# Reading a nanobody interface on a UPF0102 protein

The target is the UPF0102 protein EYP36_06580 from Calditrichota; the sequence used here may be a single domain of it. The binder is a 113-residue nanobody (VHH). All structures and outcomes below are model predictions, untested by experiment.

Target sequence: MSKTAKQQLGRKGEELAAAFLTKQGHKIISRNFRHGKGELDIVSIDSQVVVVSEVKSYLAPPLGAAEFRVNKQKQKQIIQTTYAFLAEHPNLQGMDVRFDVLIVDFSTYPAQIIRHRAAFWDEEGWG

Starting nanobody: DVQLVESGGGLVQPGGSLRLSCAASESNMTFSFMAWYRQGPGEQRELVAVIQGRHWHFYADSVKGRFTISRDNAKNMVYLLMSNLRPEDTAVYYCNRFLEGPWGQGTQVTVSS

This is the structural model for those sequences.
């Protein structure tokens, strides 16, 4: 997949994911937040929980557990970037934080969205 | 709104070939992302092929090696060349700007011995 095609697919997938979260009652508060080399795809509020959602888009049906996983290095990057986000949003500090993975499967129309709630967490306590 | 009109379907025998065409009803628009979908009786629409720009392609596993998506920018046309057709390829075929409705009437492809 070309770099431009991958970027456009990702954007379409993030649009669908944000709409899905809104229908689930989330308030979207940030999209594509960047700090240093890290990026947060979607940050939302769900019943007083800050939810950081990583969006993964596929043209073929995702078949293996590997498609649903975020590797440990990426997890650490997302967690560190979330700390930077919270530093810029003092009104959210002290809220619980959850890290979800959203899979957008474009192999059918309409696209199917699969949410893996609490896919990873900060095992080291932000220390 | 721009309408996309599918044509080129028909009845063919297994092993046969067809070329489907997708034309804009109004000229002067070039779409970066174009796709072919198909829908069999009682099934969901299935993504068949995607073209982005002039050279990037994606094909569903069920059609790899048999189908080719292409475009002719001078004519503002997108094509799906289908070879070595099988009964399971029987469906209504639709073209669209990737993930965008509304859908046209499609073009029926029937592969029957």

The site combines the target's N-terminal helix, which carries S2, A5, Q8, L9 and K12, with loops bearing L59, A60, F106, S107 and Y109. The nanobody meets it with its three CDR loops and part of its framework. Residues are numbered sequentially along each chain, without an antibody numbering scheme.

Each variant makes one substitution in the nanobody and is compared with the reference, the best design up to that point. The starting nanobody is the first reference.

## 1. F33->I

Q: The binder's F33, in CDR1, rests against Q8 and K12 of the target helix. Is binding predicted to be tighter or looser after F33->I?

A: Neither, really, so the reference stays. Isoleucine only grazes target Q8, and the binder's F58 loses touch with target A60. The thinner contacts do not explain the even result, though they suggest that this phenylalanine contributes little.

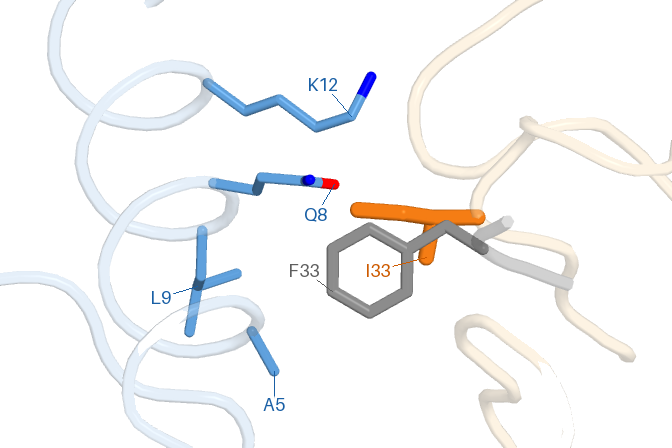
F33->I beside target A5, Q8, L9 and K12, with the old side chain gray, the new one orange and the target's residues blue. Throughout, dashed lines are the polar contacts of just the one model drawn; the text goes by what most predictions agree on, which may be fewer bonds.

## 2. S32->N

Q: The binder's S32, also in CDR1, just brushes target Q8. Assuming the S32->N variant were built, would it be expected to beat the reference at binding the target?

A: Probably not; they would be even, and serine stays. Asparagine makes the same glancing contact. Its amide could in principle hydrogen-bond with glutamine, but no such bond appears.

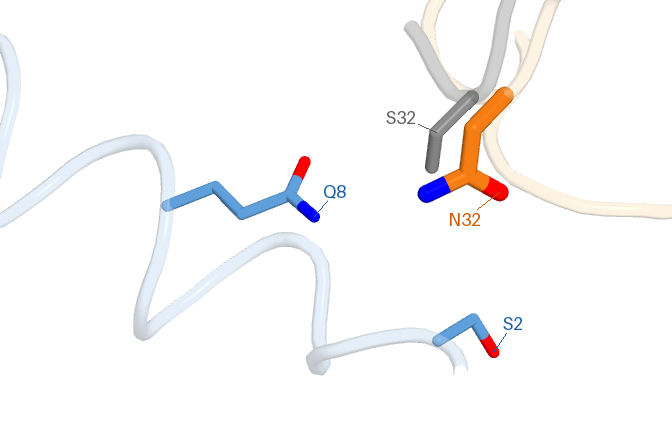
S32->N with target S2 and Q8.

## 3. F58->P

Q: The binder's F58, in CDR2, lies against L59 and A60 in a target loop. Does the F58->P variant bind more tightly than the reference in the model?

A: No, far less tightly, and it is dropped. The model finds no reliable placement for this variant, so its contacts cannot be read. Proline removes the aromatic ring and a backbone hydrogen-bond donor, so it may both uncover the target loop and distort the binder.

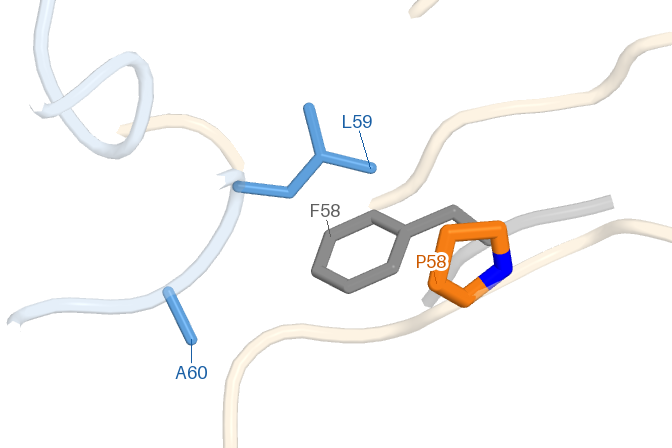
F58->P next to target L59 and A60.

## 4. L99->A

Q: The binder's L99, in CDR3, contacts target K12 and F106. Does L99->A reduce the predicted affinity?

A: No, affinity seems to increase, and this variant becomes the reference. Alanine keeps the contact with target F106 and gives up K12. Over in CDR2, the binder's Q52 gains a hydrogen bond to target S2 and a contact with T4. Leucine may have been too bulky here, with its removal letting the nanobody settle differently against the helix.

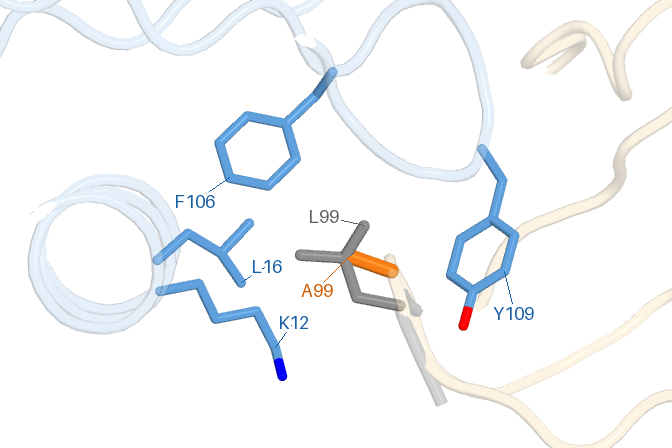
L99->A among target K12, L16, F106 and Y109.

## 5. F58->K

Q: In the reference, which now carries A99, the binder's F58 still covers target L59 and A60. Is modelled binding tighter or looser after F58->K?

A: Looser, so phenylalanine stays. Lysine touches target L59 but loses A60. A flexible chain with a charged tip is probably a poorer cover for these nonpolar residues than a broad, flat ring.

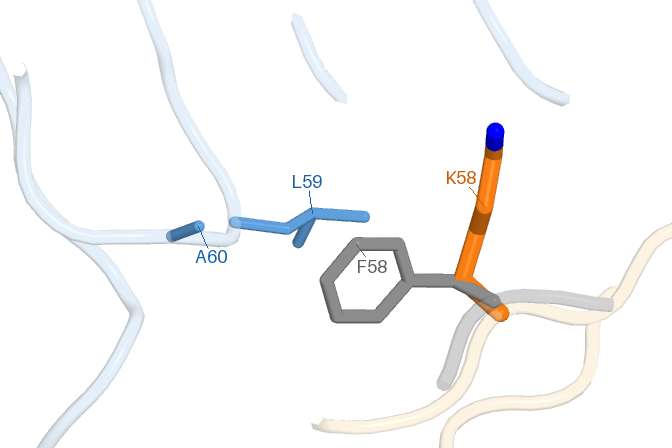
F58->K beside target L59 and A60.

## 6. F98->R

Q: The binder's F98, in CDR3, sits among target L9, L59 and F106, where the helix and loops meet. If the F98->R variant were built, would it be expected to outbind the reference?

A: Probably not; it would fall far short, and it is discarded. No dependable bound arrangement emerges. Arginine would presumably bring a positive charge into a hydrophobic cluster, with target K12 nearby, and burying an unpaired charge is costly.

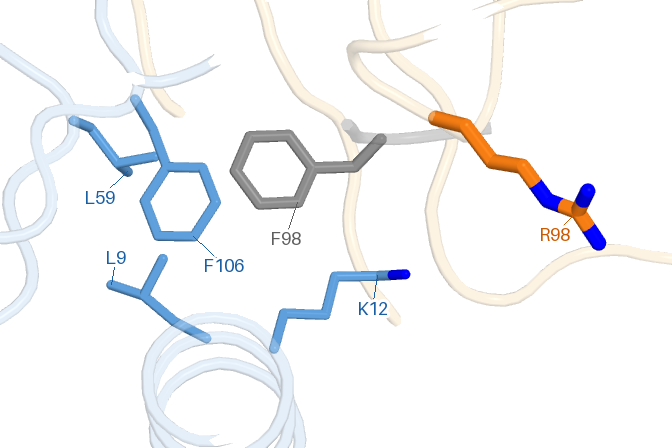
F98->R laid onto the earlier design's pose, with target L9, K12, L59 and F106.

## 7. F33->Y

Q: In the current reference, the binder's F33 leans on target Q8. Is the F33->Y variant predicted to bind more tightly?

A: No, less tightly, and the reference is unchanged. Tyrosine keeps the contact with target Q8, while the binder's Q52 loses its hydrogen bond to target S2. The added hydroxyl gains no bond to the target, so it may carry the cost of a polar group with nothing in return.

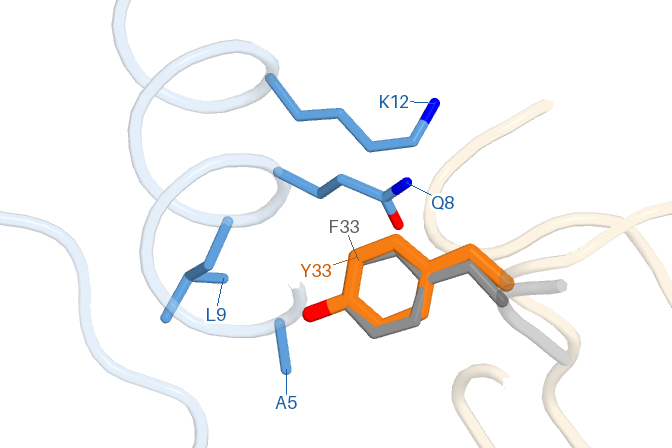
F33->Y alongside target A5, Q8, L9 and K12.

## 8. W56->G

Q: The binder's W56, in CDR2, spans target M1, S2, A5 and L59. Does W56->G lower the computed affinity?

A: Yes, affinity seems to decrease, so tryptophan is kept. Glycine makes no lasting contact with the target, and the binder's Q52 slips away from target T4. The large indole ring probably bridges the start of the helix and the neighboring loop, which a residue without a side chain cannot do.

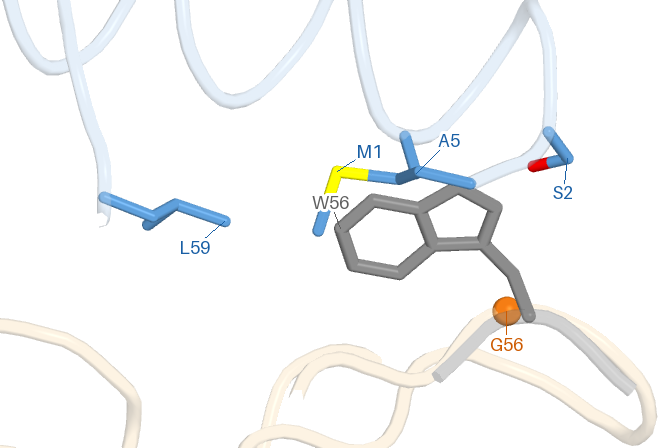
W56->G with target M1, S2, A5 and L59.

## 9. F58->I

Q: The ring of the binder's F58 meets both target L59 and A60. Should we expect tighter or looser binding after F58->I?

A: Looser, and the variant is set aside. Isoleucine holds target L59 but misses A60, and the binder's Q52 loses its links to target S2 and T4. Since uncharged isoleucine falls short as lysine does, hydrophobicity alone seems insufficient here; the ring's reach and shape probably matter.

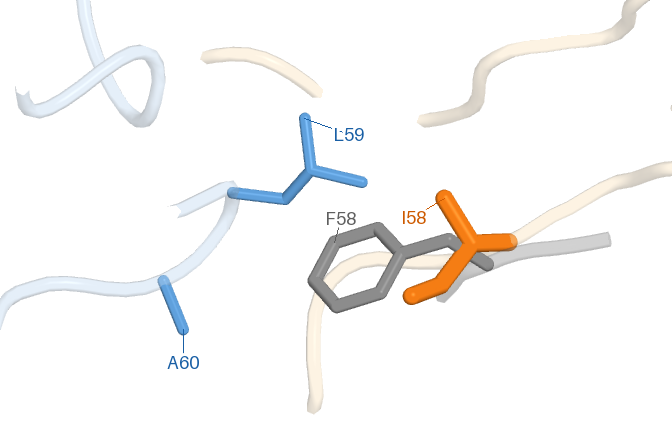
F58->I against target L59 and A60.

## 10. E100->R

Q: The binder's E100, in CDR3, forms a salt bridge with target K12. Would an E100->R variant be expected to bind the target better than the reference?

A: Probably not; it would trail by a wide margin, so glutamate stays. Arginine places a positive charge close to the positive target K12, and the binder's Q52 again lets go of target S2 and T4. Turning attraction into repulsion is the likely cause, although this variant cannot separate the lost bridge from the added repulsion.

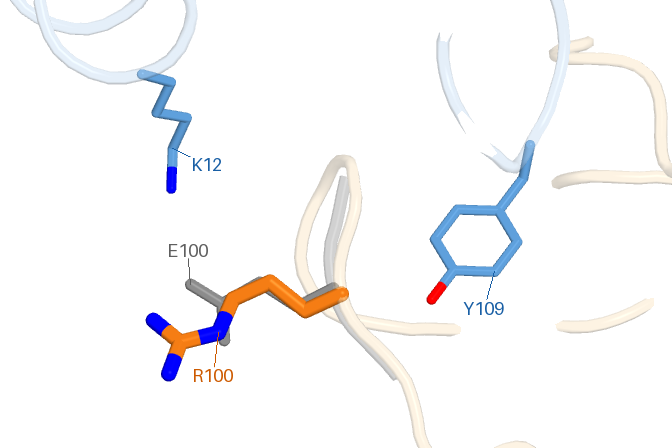
E100->R near target K12 and Y109.

## 11. F33->W

Q: The binder's F33 still rests on target Q8. In the model, does the F33->W variant bind more tightly than the reference?

A: Yes, more tightly, and it becomes the reference, carrying W33 and A99. Tryptophan lies along target A5, Q8 and L9 and hydrogen-bonds to Q8. It seems to offer what isoleucine and tyrosine do not: wider coverage of the helix, and a polar group that finds a partner. The binder's Q52 loses its contacts with target S2 and T4 here too, so these are evidently not required for a predicted gain.

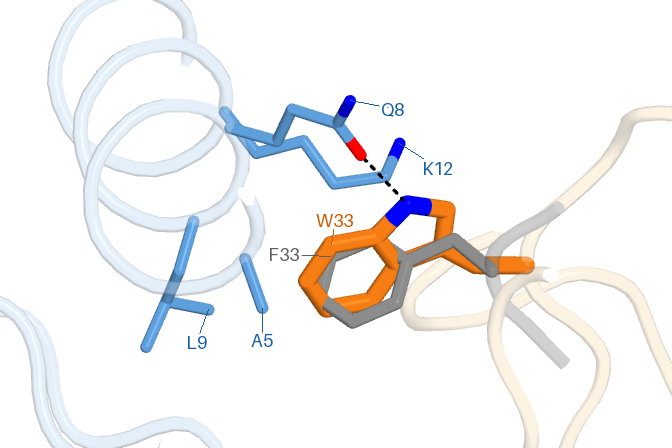
F33->W with target A5, Q8, L9 and K12.

## 12. G101->A

Q: The binder's G101, in CDR3, makes a backbone hydrogen bond to target Y109. Does G101->A reduce the predicted affinity?

A: No, affinity seems steady, and the reference keeps glycine. Alanine only skims target Y109, and the hydrogen bond is gone. That bond may be worth little, perhaps because the binder's framework residues Y37, R45 and W103 also hold this tyrosine.

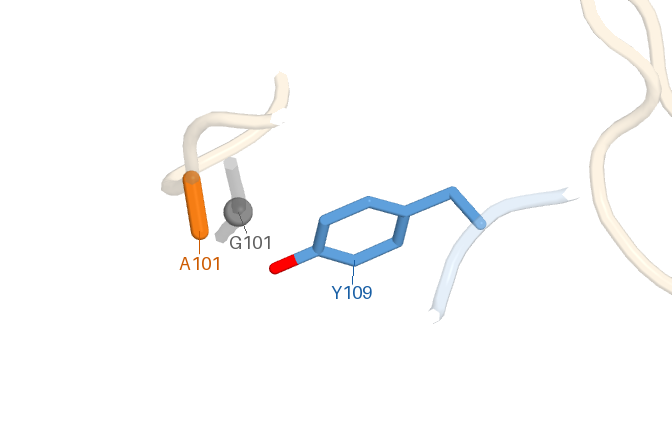
G101->A beside target Y109.

## 13. G101->N

Q: The backbone of the binder's G101 is bonded to target Y109, as before. Is predicted binding tighter or looser after G101->N?

A: Neither, really, and glycine remains. Asparagine also hydrogen-bonds to target Y109. Variants with and without a bond here come out level, which suggests a tolerant position.

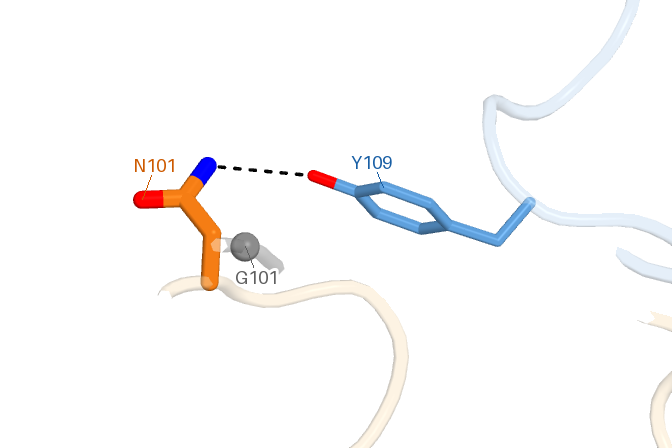
G101->N beside target Y109.

## 14. F98->L

Q: In this reference, the binder's F98 contacts target L9, K12, L59 and F106. Supposing the F98->L variant were made, would it be expected to beat the reference at binding?

A: Probably not; it would fall short, so it is not kept. Leucine stays against target K12, L59 and F106, and even adds a backbone hydrogen bond to K12, but it no longer reaches L9. The smaller side chain probably underfills the hydrophobic cluster, and the new bond does not make up the difference.

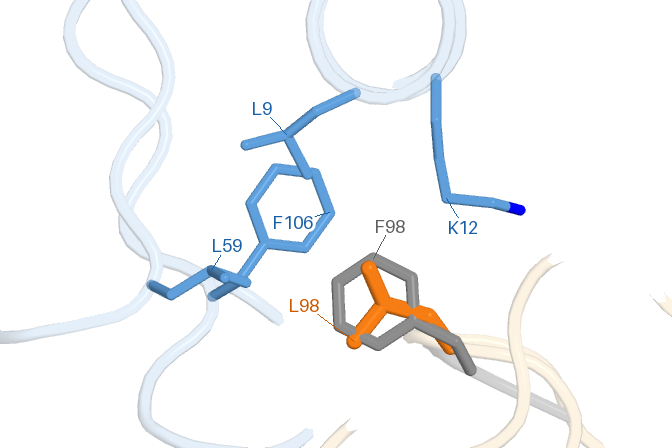
F98->L among target L9, K12, L59 and F106.

## 15. F31->D

Q: The binder's F31, in CDR1, has no consistent contact with the target. Is the F31->D variant computed to bind more tightly than the reference?

A: Yes, more tightly, and D31 joins W33 and A99 in the new reference. Aspartate also stays clear of the target, so contacts do not explain the gain. An effect on the shape of CDR1, or a distant attraction to the lysine-rich target helix, is possible but speculative.

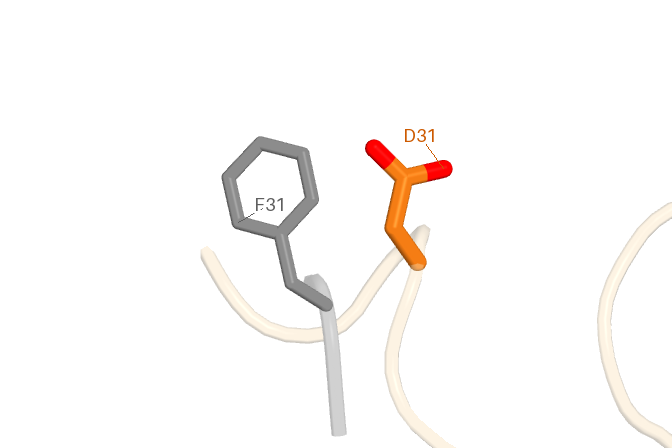
F31->D, with no target residue close enough to be drawn.

## 16. H55->Q

Q: The binder's H55, in CDR2, makes no persistent contact with the target. Does H55->Q weaken the modelled affinity?

A: No, affinity seems to hold, and histidine stays. Glutamine does not engage the target either. Exchanging one polar side chain for another outside the contact surface apparently changes little.

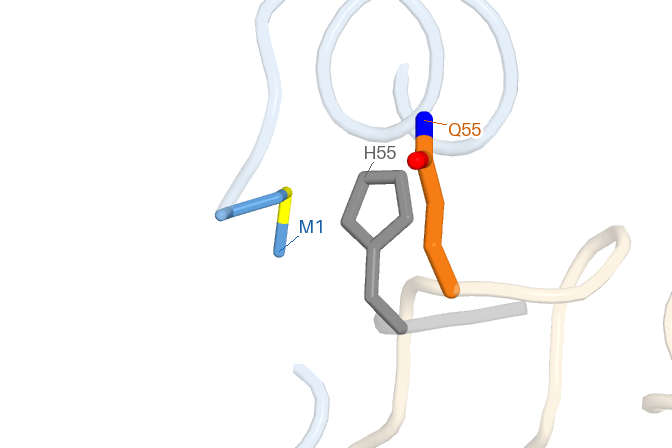
H55->Q with target M1.

## 17. F98->Y

Q: The binder's F98 remains nestled among target L9, K12, L59 and F106. Does the model give tighter or looser binding after F98->Y?

A: Much looser, and phenylalanine is retained. Tyrosine loses those partners and merely brushes target Q8. The interface rearranges: the binder's A99 leaves target F106, while its W33 picks up target L59 and its Q52 picks up target A5. The hydroxyl is the only chemical difference, which suggests that the cluster cannot accommodate a polar tip, in keeping with the arginine result.

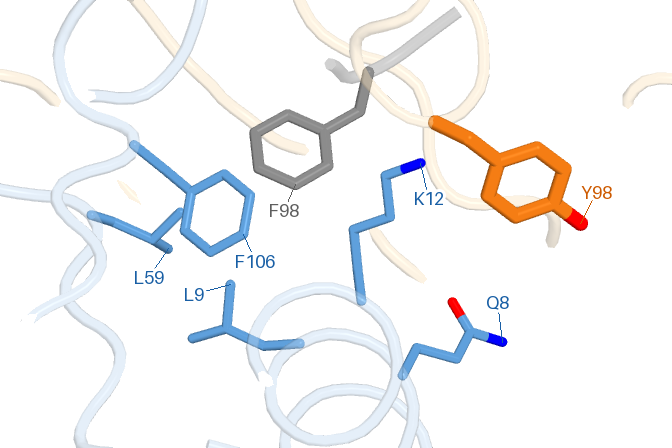
F98->Y with target Q8, L9, K12, L59 and F106.

## 18. F58->I

Q: The binder's F58 still lies on target L59 and A60, but the reference has gained D31 and W33 since variant 9. If F58->I were built into this background, would it be expected to beat the reference?

A: Probably not; it would fall short again, and the reference stands. Isoleucine once more touches target L59 without A60. This time no other contacts are lost, which strengthens the inference that poorer coverage of this loop is the cause.

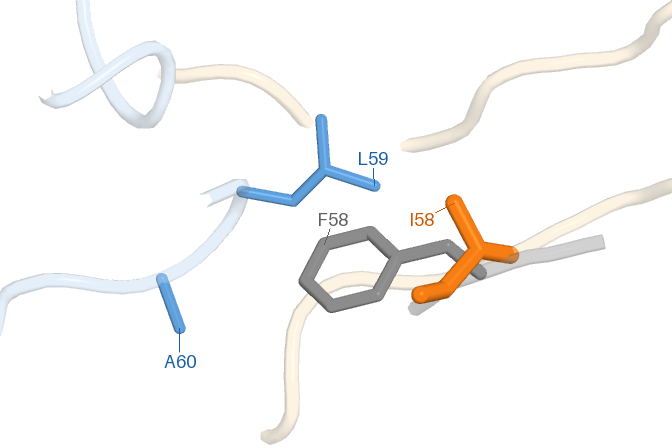
F58->I next to target L59 and A60.

## 19. F98->W

Q: The binder's F98 contacts target L9 and K12 on the helix and L59 and F106 in the loops. Is the F98->W variant predicted to bind more tightly than the reference?

A: No, about as tightly, so phenylalanine stays. Tryptophan keeps the same partners, including the target L9 that leucine misses. The cluster seems to accept a larger, mostly nonpolar ring, but the extra bulk brings no evident benefit.

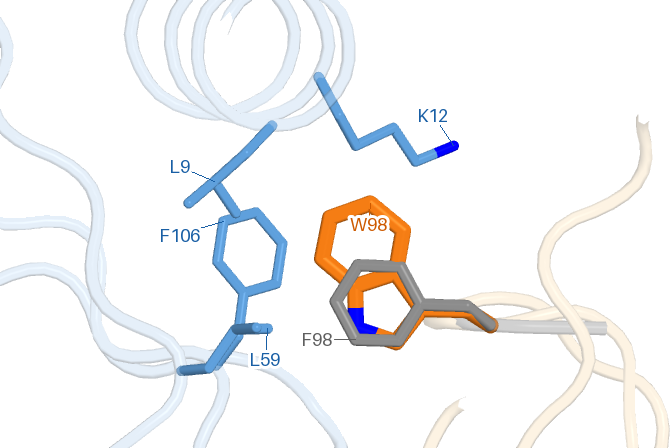
F98->W among target L9, K12, L59 and F106.

## The best design and what the target favors

The best design is variant 15, which carries F31->D/F33->W/L99->A. It is predicted to bind far better than the starting nanobody, and its interface is modelled with confidence.

Final nanobody: DVQLVESGGGLVQPGGSLRLSCAASESNMTDSWMAWYRQGPGEQRELVAVIQGRHWHFYADSVKGRFTISRDNAKNMVYLLMSNLRPEDTAVYYCNRFAEGPWGQGTQVTVSS

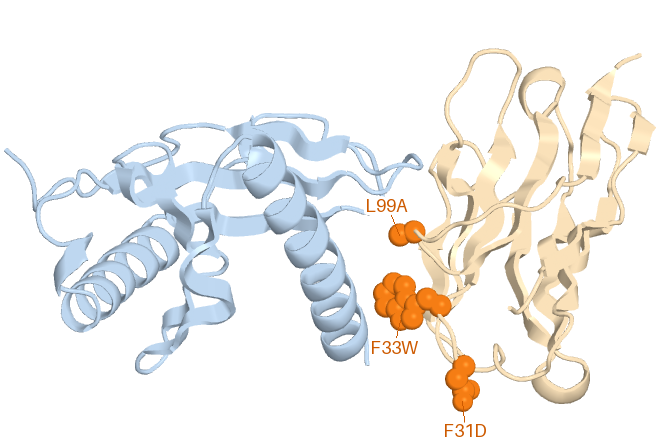
The whole final complex, with the target pale blue, the binder pale orange and the side chains that differ from the start shown as orange spheres.

The predictions favor aromatic side chains across the target's helix and the adjoining loops. Binder position 98 does best with phenylalanine or tryptophan, filling the space among target L9, K12, L59 and F106. Position 33 favors tryptophan, which covers target A5, Q8 and L9 and hydrogen-bonds to Q8. The binder's W56 bridges target A5 and L59, and its F58 covers target L59 and A60 better than any replacement tried.

Elsewhere, smaller or more polar residues are favored. Alanine beats leucine at binder position 99, beside target F106. Glutamate is strongly preferred to arginine at position 100, near target K12, although its salt bridge is not among the contacts seen in the final model. Aspartate beats phenylalanine at position 31, for reasons the contacts leave open. Positions 32, 55 and 101 tolerate the substitutions tried.

The binder's framework also takes part: Y37 and W103 lie against target Y109, L47 lies against target L59 and S107, and R45 and L47 form backbone-to-backbone hydrogen bonds with target Y109 and S107, respectively. No variant tests these positions, so their weight is unknown.

The predictions weigh most heavily against arginine or tyrosine at binder position 98, arginine at 100 and proline at 58. They also disfavor leucine at 98, tyrosine at 33, glycine at 56, and lysine or isoleucine at 58.